Engineer: The target is a DUF4157 domain-containing protein from Methylobacteriaceae, or possibly one domain of it: MSTADFQQQRVYDYEAAVVEPIAHFLLSRDDIRALVDRMCRLTGTPVPDIRFLGSTTIPCKAVVGPGVYRIDIADWGRTPPVVLHETAHLAQYADLAGRRELMARNHHGPVFVRLAIDIYSAFMDVDLDVLEKLATAHGVVFAPRRVNTTNFTSVSF

The starting design is a 77-residue minibinder: DDELSEEERKELKEFIEQLMREMPKLRVEGNGIYDKNGKEVTLKTVVNLAYEMFPDLDAKKMRKLIEILREMLRRLQ

This is the structural model for those sequences.
């Protein structure tokens, strides 16, 4: 059996319990565009298209392929944590410079989680130490902090 | 279901009452709020405190607690 996305549900459970309560408010389409732009600027990520879905059942996701570079945001996902989560998939893709062995989109491995919680700490009112402690309590595996990490500053929306 | 149990309501009430006793000891200088030790109290401070004190609180209840704490700080500024 494949282990490609071995902790997907644990990451979702962790985000629902720990990340969503910090910034659980709906963003306008303009606010989402602004948030994505700020995050891409901070992380050196090429700016994606944003597709707003009118359905309440379609998953939010990041999509990368020939002629495609976007995030899909459903109505239920118009919150800071969801928008940052999907954009983090693109930031990871950009950081890896298109490595073939890491072509699987939207996986939630230790490198993704490292990037996501760094971003949550930078954009939301919570310390990275708190996010790491609670991720461990939820059984979520994340990569160690980078030695020469870019020093993200807190930002407001 | 979003209803607080009687035990949860009592626990959160005691926590809020404790914070209200500490609020008069906070100092507002310029655009900042500071505790008795001179450390700045921000929204990050109260969010971190909420997770430290109630690490197992249900997510909907944690959201409500964080909203209350943010409002308390906003009223001081």
């Amino acid at each position: 059996m494949s282990t490609a996305d071995f902790q997907q549900q644990r990451v979702y459970d962790y985000e629902a319990a720990v990340v969503e309560p910090i910034a659980h408010f709906l963003l306008s389409r303009d606010d989402i565009r602004a948030l994505v732009d700020r995050m891409c600027r901070l992380t050196g990520t090429p700016v994606p298209d944003i597709r707003f879905l009118g359905s309440t059942t379609i998953p939010c996701k990041a999509v990368v392929g020939p002629g495609v570079y976007r995030i899909d945001i459903a109505d239920w996902g118009r919150t800071p944590p969801v928008v940052l989560h999907e954009t983090a998939h693109l930031a990871q893709y950009a950081d890896l410079a298109g490595r073939r062995e890491l072509m699987a989109r939207n996986h939630h491995g230790p490198v993704f989680v490292r990037l996501a919680i760094d971003i949550y700490s930078a954009f939301m009112d919570v310390d990275l130490d708190v996010l790491e402690k609670l991720a461990t309590a939820h059984g979520v595996v994340f990569a160690p902090r980078r030695v020469n990490t870019t020093n993200f500053t807190s930002v407001s929306f | 279901d979003d209803e607080l149990s009687e035990e949860e309501r009592k626990e959160l009430k005691e926590f809020i009452e404790q914070l209200m006793r500490e609020m008069p000891k906070l100092r507002v200088e310029g655009n900042g709020i500071y505790d008795k030790n001179g450390k700045e109290v921000t929204l990050k401070t109260v969010v971190n405190l909420a997770y430290e004190m109630f690490p197992d609180l249900d997510a909907k209840k944690m959201r409500k607690l964080i909203e209350i704490l943010r409002e308390m700080l906003r009223r001081l500024q």

Where do they meet?

Analyst: The target offers a largely hydrophobic helical surface at A17, V18, P21, I22, V130 and L134, bordered by loops carrying H24 and the acidic D125 and D127. The binder covers it with helices 2 and 3. All structures here, and all verdicts on whether binding rises, falls or holds, are computed rather than measured.

Engineer: Does L43H/K44L/R63M enhance predicted binding?

Analyst: No, it reduces it sharply, leaving no reliable pose. In the starting design, L43 touches target D125, K44 forms a salt bridge with target D127, and R63 rests against target P21 and H24. Removing positive charge from a binder facing aspartates is a plausible cause, but the replacements cannot be separated. The starting design remains the current lead.

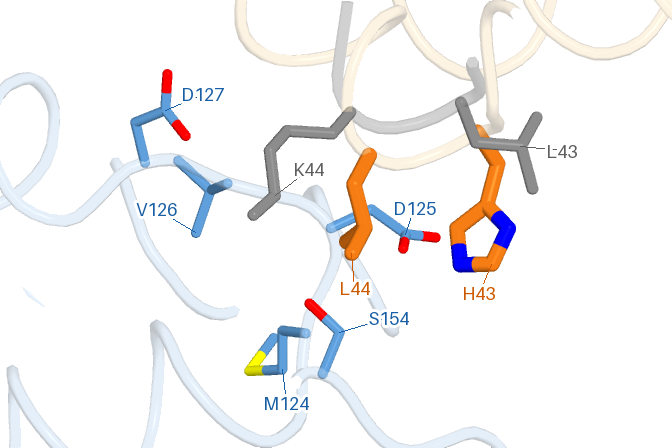
K44L and L43H are overlaid on the earlier pose near target D125, V126 and D127, with old side chains gray, new ones orange and target residues blue. Here and below, any dashes link polar atoms that lie close in one sampled model; some don't hold up in repeat predictions, and the text doesn't count them.

Engineer: How does Y51L/E52L/A59P affect the computed favourability of binding?

Analyst: It goes up greatly, and this candidate becomes the current lead. On helix 2, L51 keeps the tyrosine's packing against target V18, I22 and V130, giving up L134 and a hydrogen bond to the V18 backbone. E52 had no lasting contact, whereas L52 reaches target V130 and K133. On helix 3, P59 touches target A16 as well as A17. Broader nonpolar coverage probably helps, though the credit is shared.

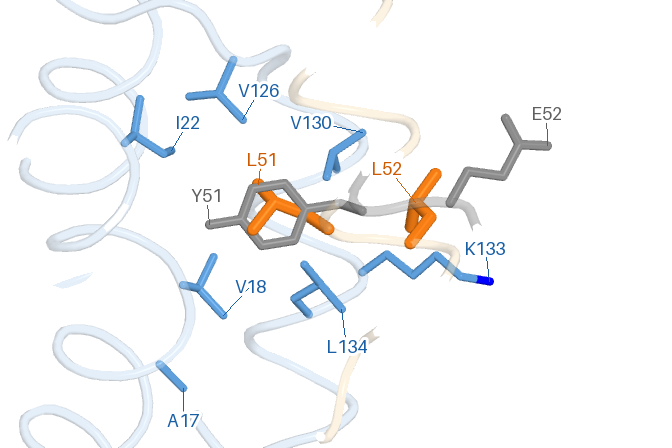
Y51L and E52L are shown with target V18, I22, V130, K133 and L134.

Engineer: Is the predicted effect of F15K/V47T/L49M on affinity enhancing, neutral or detrimental?

Analyst: Enhancing, and all three are carried forward. Threonine resembles valine in shape but adds a hydroxyl; T47 keeps target I22 and exchanges D125 for V126. Binder positions 15 and 49 stay off the interface. Meanwhile R70 trades its salt bridge with target D125 for hydrogen bonds to the M124 and D125 backbone, and L43 loosens from D125. These shifts don't clearly explain the gain.

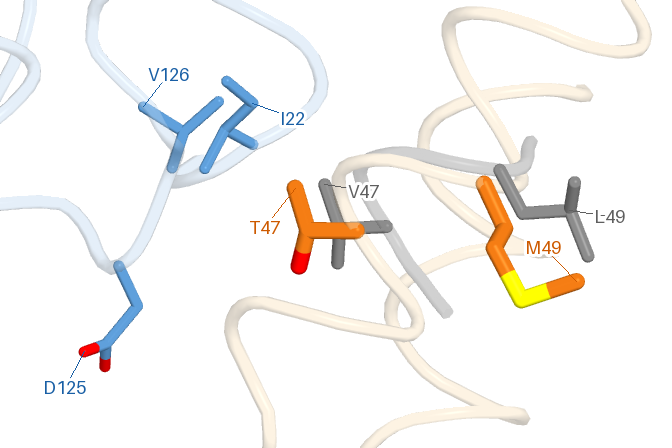
V47T and L49M are shown with target I22, D125 and V126.

Engineer: Is T47E/L51S/E67S expected to strengthen binding?

Analyst: No, it is predicted to be far weaker, with no dependable placement. In the current lead, T47 and L51 cover target V18, I22, V126 and V130, while E67 only grazes target H24. Serine probably leaves that greasy surface uncovered, and glutamate would bring negative charge close to the acidic loop.

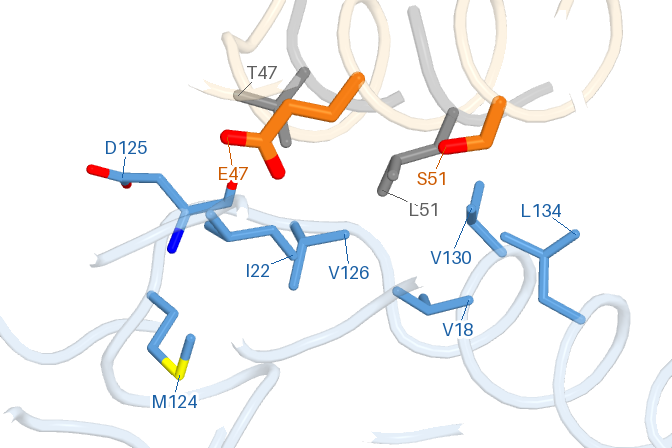
L51S and T47E are overlaid on the earlier pose beside target V18, I22, V126 and V130.

Engineer: What happens to modelled favourability with L43V/E67P?

Analyst: It falls steeply, and the binder has no convincing pose. L43 and E67 only brush target D125 and H24 respectively, so lost contacts explain little. Proline lacks the backbone NH that a helix needs, and may distort helix 3 here. The retained P59 lies near that helix's start, where proline is more easily accommodated.

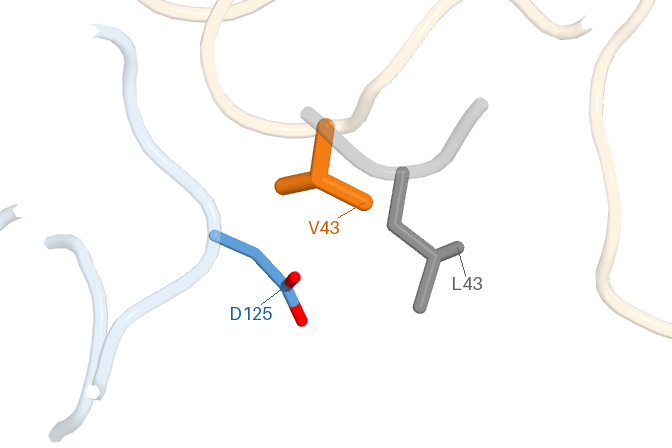
L43V is overlaid on the earlier pose next to target D125.

Engineer: How would you classify L51A/L52P/R63S for predicted affinity?

Analyst: Strongly detrimental, with no trustworthy model of the complex. The current lead's leucines cover target V18, I22, V130 and K133, and its R63 lies against target P21 and H24. Alanine and serine are probably too short to fill those places, and proline may disrupt helix 2.

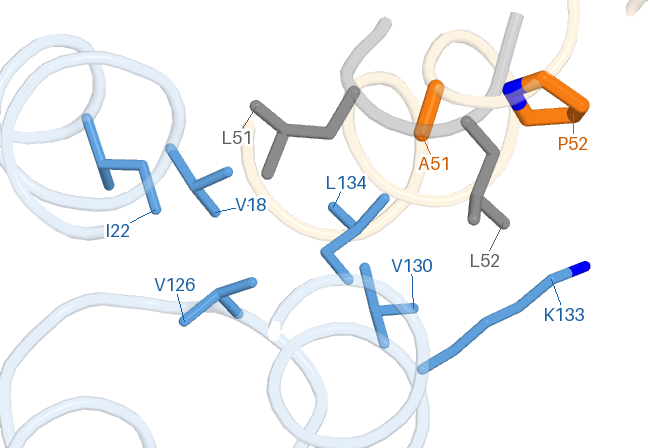
L51A and L52P are overlaid on the earlier pose by target V18, I22, V130 and K133.

Engineer: Does K44E/R63K/R70Q improve computed binding?

Analyst: No, it reduces it greatly, and no pose is credible. Glutamate puts a like charge where K44 pairs with target D127, making repulsion a likely contributor. The candidate also replaces R63, which touches target P21 and H24, and R70, which hydrogen-bonds to the target's M124 and D125 backbone.

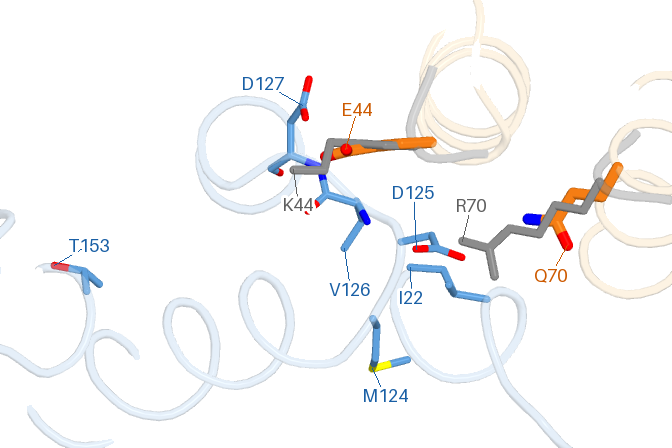
K44E and R70Q are shown with target I22, M124, D125 and D127.

Engineer: And how does predicted favourability respond to R63K/R70L?

Analyst: It drops a long way. K63 preserves the packing on target P21 and H24, but L70 cannot donate side-chain hydrogen bonds and makes no stable contact. Binder I66 loses target I22, while T47 moves from target V126 to D125, bonding to its backbone, and L43 regains D125. Helix 3 seems less well anchored, though either replacement could contribute.

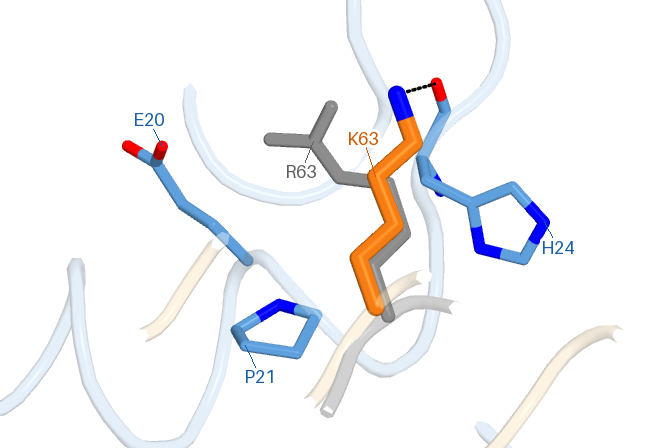
R63K is shown with target E20, P21 and H24.

Engineer: Where does L43N/I66L fall for expected affinity: enhancing, neutral or detrimental?

Analyst: Enhancing, so it becomes the current lead. N43 settles against target D125, which leucine only skimmed, and L66 covers target P21 as well as I22. Binder T47 gains packing and a backbone hydrogen bond at D125, while R70 gives up its bonds to target M124 and D125. A polar amide plausibly suits the acidic loop's edge, but this pair alone cannot show which replacement matters.

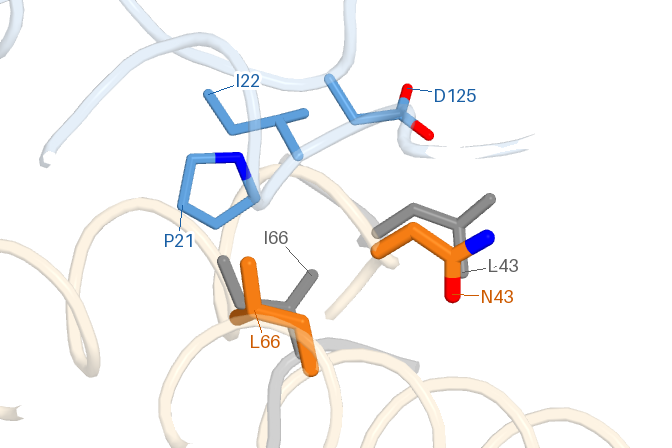
I66L and L43N are shown with target P21, I22 and D125.

Engineer: Does K44R/N48Q/L66Y bind better in the model?

Analyst: No, far worse, without a well-defined pose. In the current lead, K44 pairs with target D127, N48 hydrogen-bonds to both its side chain and backbone, and L66 sits on target P21 and I22. Arginine keeps the charge and glutamine the amide, but all three replacements are larger, which suggests that reach and fit matter too.

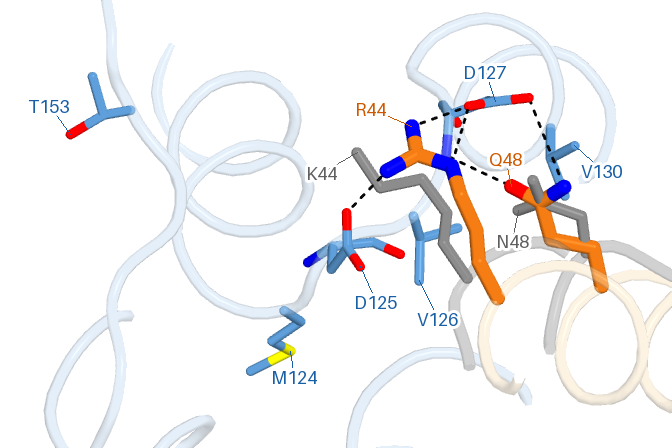
K44R and N48Q are shown with target D125, V126, D127 and V130.

Engineer: What does L52H/R70H do to computed favourability?

Analyst: It lowers it substantially. L52 packs against target V130 and K133, whereas H52 only grazes K133. R70 hydrogen-bonds to the target's I22 backbone, which H70 fails to do, scarcely touching that residue. Binder L51 picks up target L134, apparently too little compensation. Histidine seems to supply neither leucine's greasy surface nor arginine's reach.

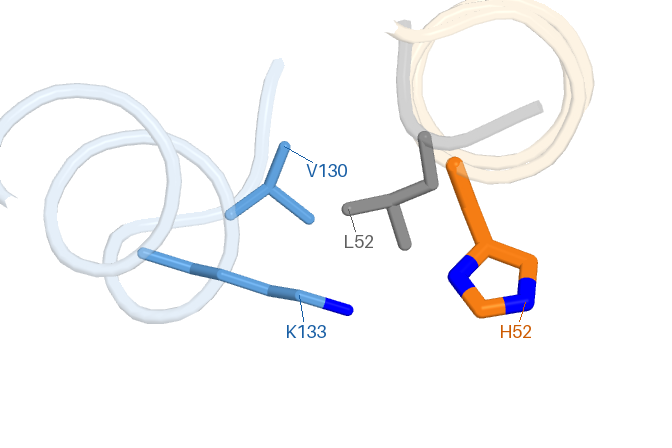
L52H is shown with target V130 and K133.

Engineer: How do you class the predicted effect of E71R/L76M?

Analyst: Roughly neutral, and the current lead stays. Both positions are on helix 3 and make no persistent target contact before or after, which probably explains why even a charge reversal matters so little.

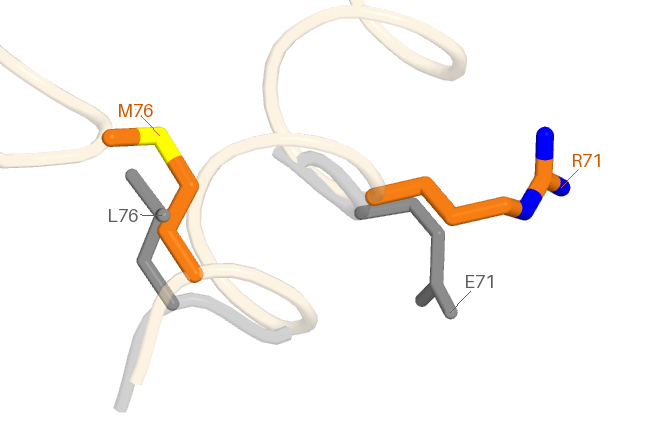
E71R and L76M are shown, with no target residue near enough to draw.

Engineer: Is binding predicted to improve with K44I/L51M?

Analyst: No, it declines heavily. I44 still touches target D125 and V126, but loses the packing and salt bridge at D127. M51 keeps target V18 and I22 and swaps V130 for L134. Since much of the packing survives, the missing charge pair is a reasonable suspect, although methionine may also fit less well.

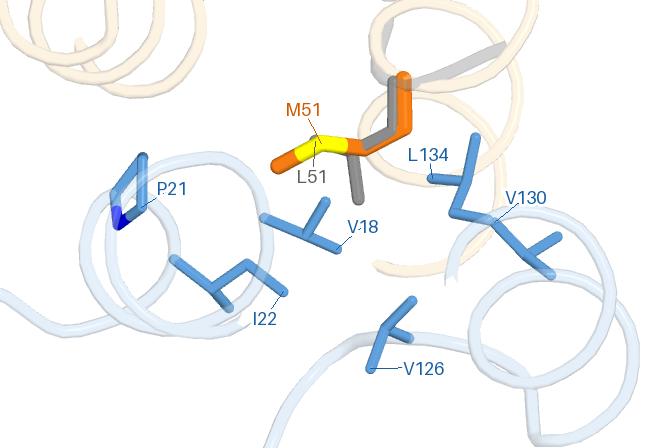
L51M is shown with target V18, I22, V130 and L134.

Engineer: Which way does modelled favourability move with K44H/N48E?

Analyst: Far down, and the binder finds no reliable position. Both original residues engage target D127. Histidine is mostly uncharged at neutral pH, making it a poor substitute in the salt bridge. Glutamate lacks asparagine's donor group and would probably repel the aspartate.

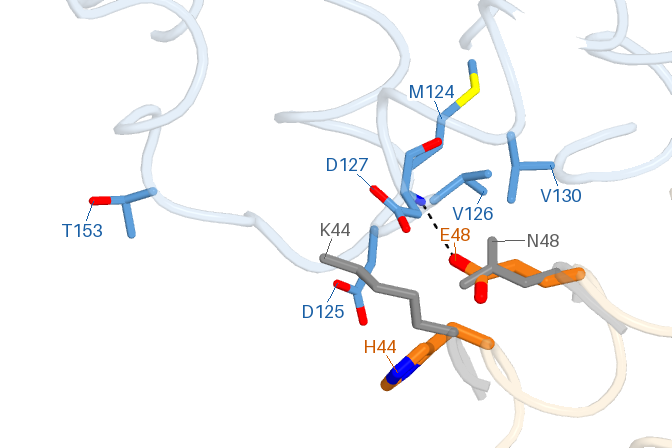
N48E and K44H are shown with target D125, D127 and V130.

Engineer: Is N48A/L52I/M62I enhancing, neutral or detrimental in the predictions?

Analyst: Severely detrimental, with no pose to trust. Alanine cannot reproduce N48's hydrogen bonds to target D127. L52 meets target V130 and K133, and M62 meets target P21. Isoleucine keeps both positions hydrophobic, but its branch next to the backbone may spoil the fit or strain the helices.

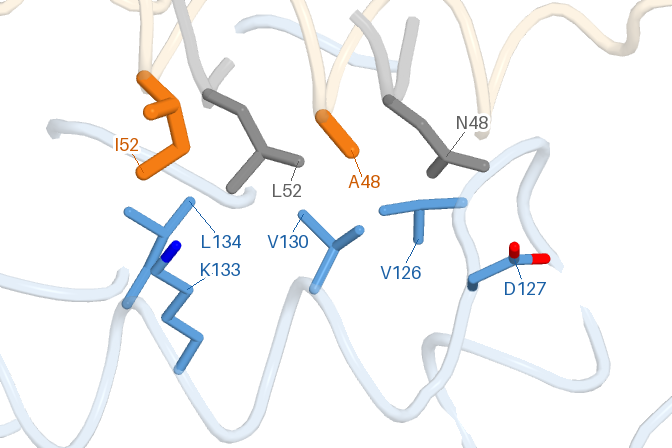
N48A and L52I are overlaid on the earlier pose near target D127, V130 and K133.

Engineer: Does N43G/L66Q/R70K enhance expected binding?

Analyst: No, it reduces it. G43 hardly touches target D125, and polar Q66 only skims target P21 and I22, where the original residues packed. K70 forms a salt bridge with D125 in place of arginine's bond to the I22 backbone. Binder T47 loses its hydrogen bond, and P59 loses target A17. The new charge pair apparently cannot offset the looser fit.

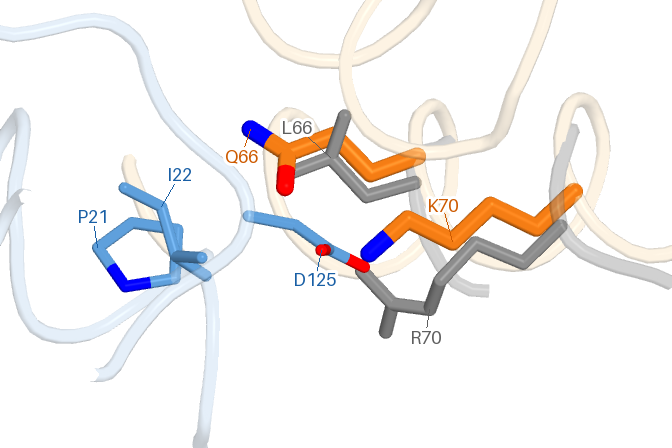
L66Q and R70K are shown with target P21, I22 and D125.

Engineer: How is predicted favourability affected by K64R/L66I?

Analyst: It is essentially unaffected, so the current lead is kept. Binder position 64 makes no lasting contact either way. I66 holds target I22 but not P21, and T47 loses its hydrogen bond to target D125, so neither contact looks essential. Because isoleucine returns at little cost, N43 may account for more of the earlier L43N/I66L gain.

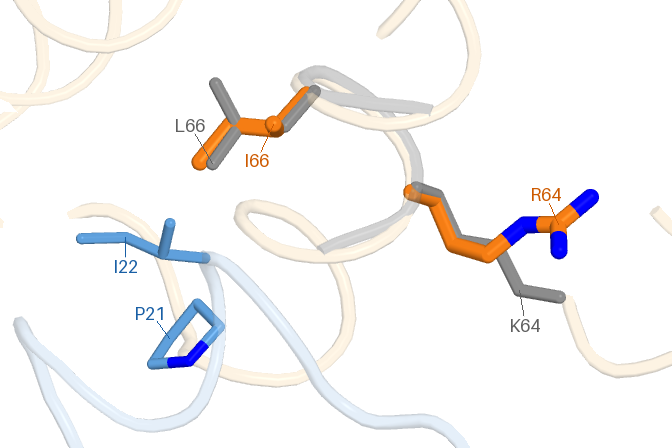
L66I and K64R are shown with target P21 and I22.

Engineer: What is the computed verdict on affinity for T47L/N48K?

Analyst: Highly detrimental, with no dependable pose. T47 fits against target I22 and D125, where the larger leucine may crowd. Lysine could in principle attract target D127, but is probably too long to reproduce N48's bonds to its side chain and backbone.

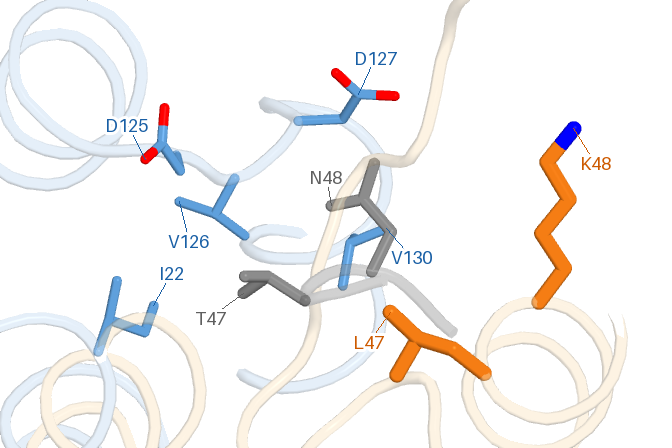
N48K and T47L are overlaid on the earlier pose beside target I22, D125 and D127.

Engineer: Which design comes out best overall?

Analyst: The one carrying F15K/L43N/V47T/L49M/Y51L/E52L/A59P/I66L. It is predicted to bind far better than the start, with a confidently modelled interface: DDELSEEERKELKEKIEQLMREMPKLRVEGNGIYDKNGKEVTNKTVTNMALLMFPDLDPKKMRKLLEILREMLRRLQ

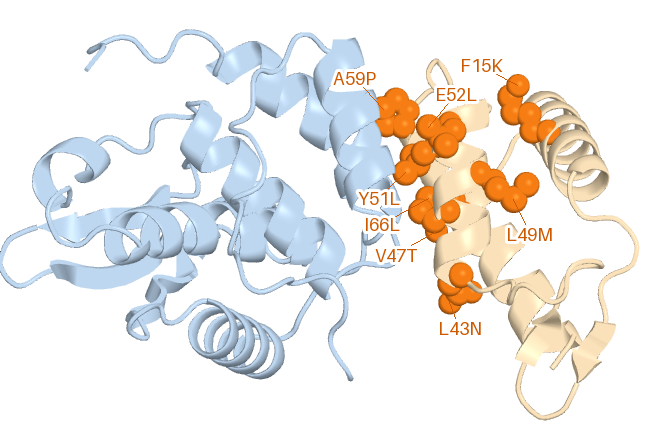
The whole final complex is shown with the target pale blue, the binder pale orange and side chains that differ from the start as orange spheres.

Engineer: What does this target want from a binder?

Analyst: The predictions favor a hydrophobic centre with closely fitted polar edges. Binder L51 and L52 cover target V18, I22, V130 and K133. P59 meets target A16 and A17, M62 meets P21, and leucine or isoleucine at 66 meets I22.

At the target's acidic loop, they favor K44 for the salt bridge and N48 for hydrogen bonds to D127, with compact, polar N43 and T47 beside D125. Binder R63 packs on target P21 and hydrogen-bonds to H24, while R70 reaches the I22 backbone. Every candidate replacing K44, N48, R63 or R70 is predicted to bind worse, though each carries other replacements, so individual roles remain inferences.

They disfavor acidic residues facing the target's aspartates, small or polar residues over its hydrophobic surface, extra bulk at binder positions 47 and 48, and proline well inside the binding helices.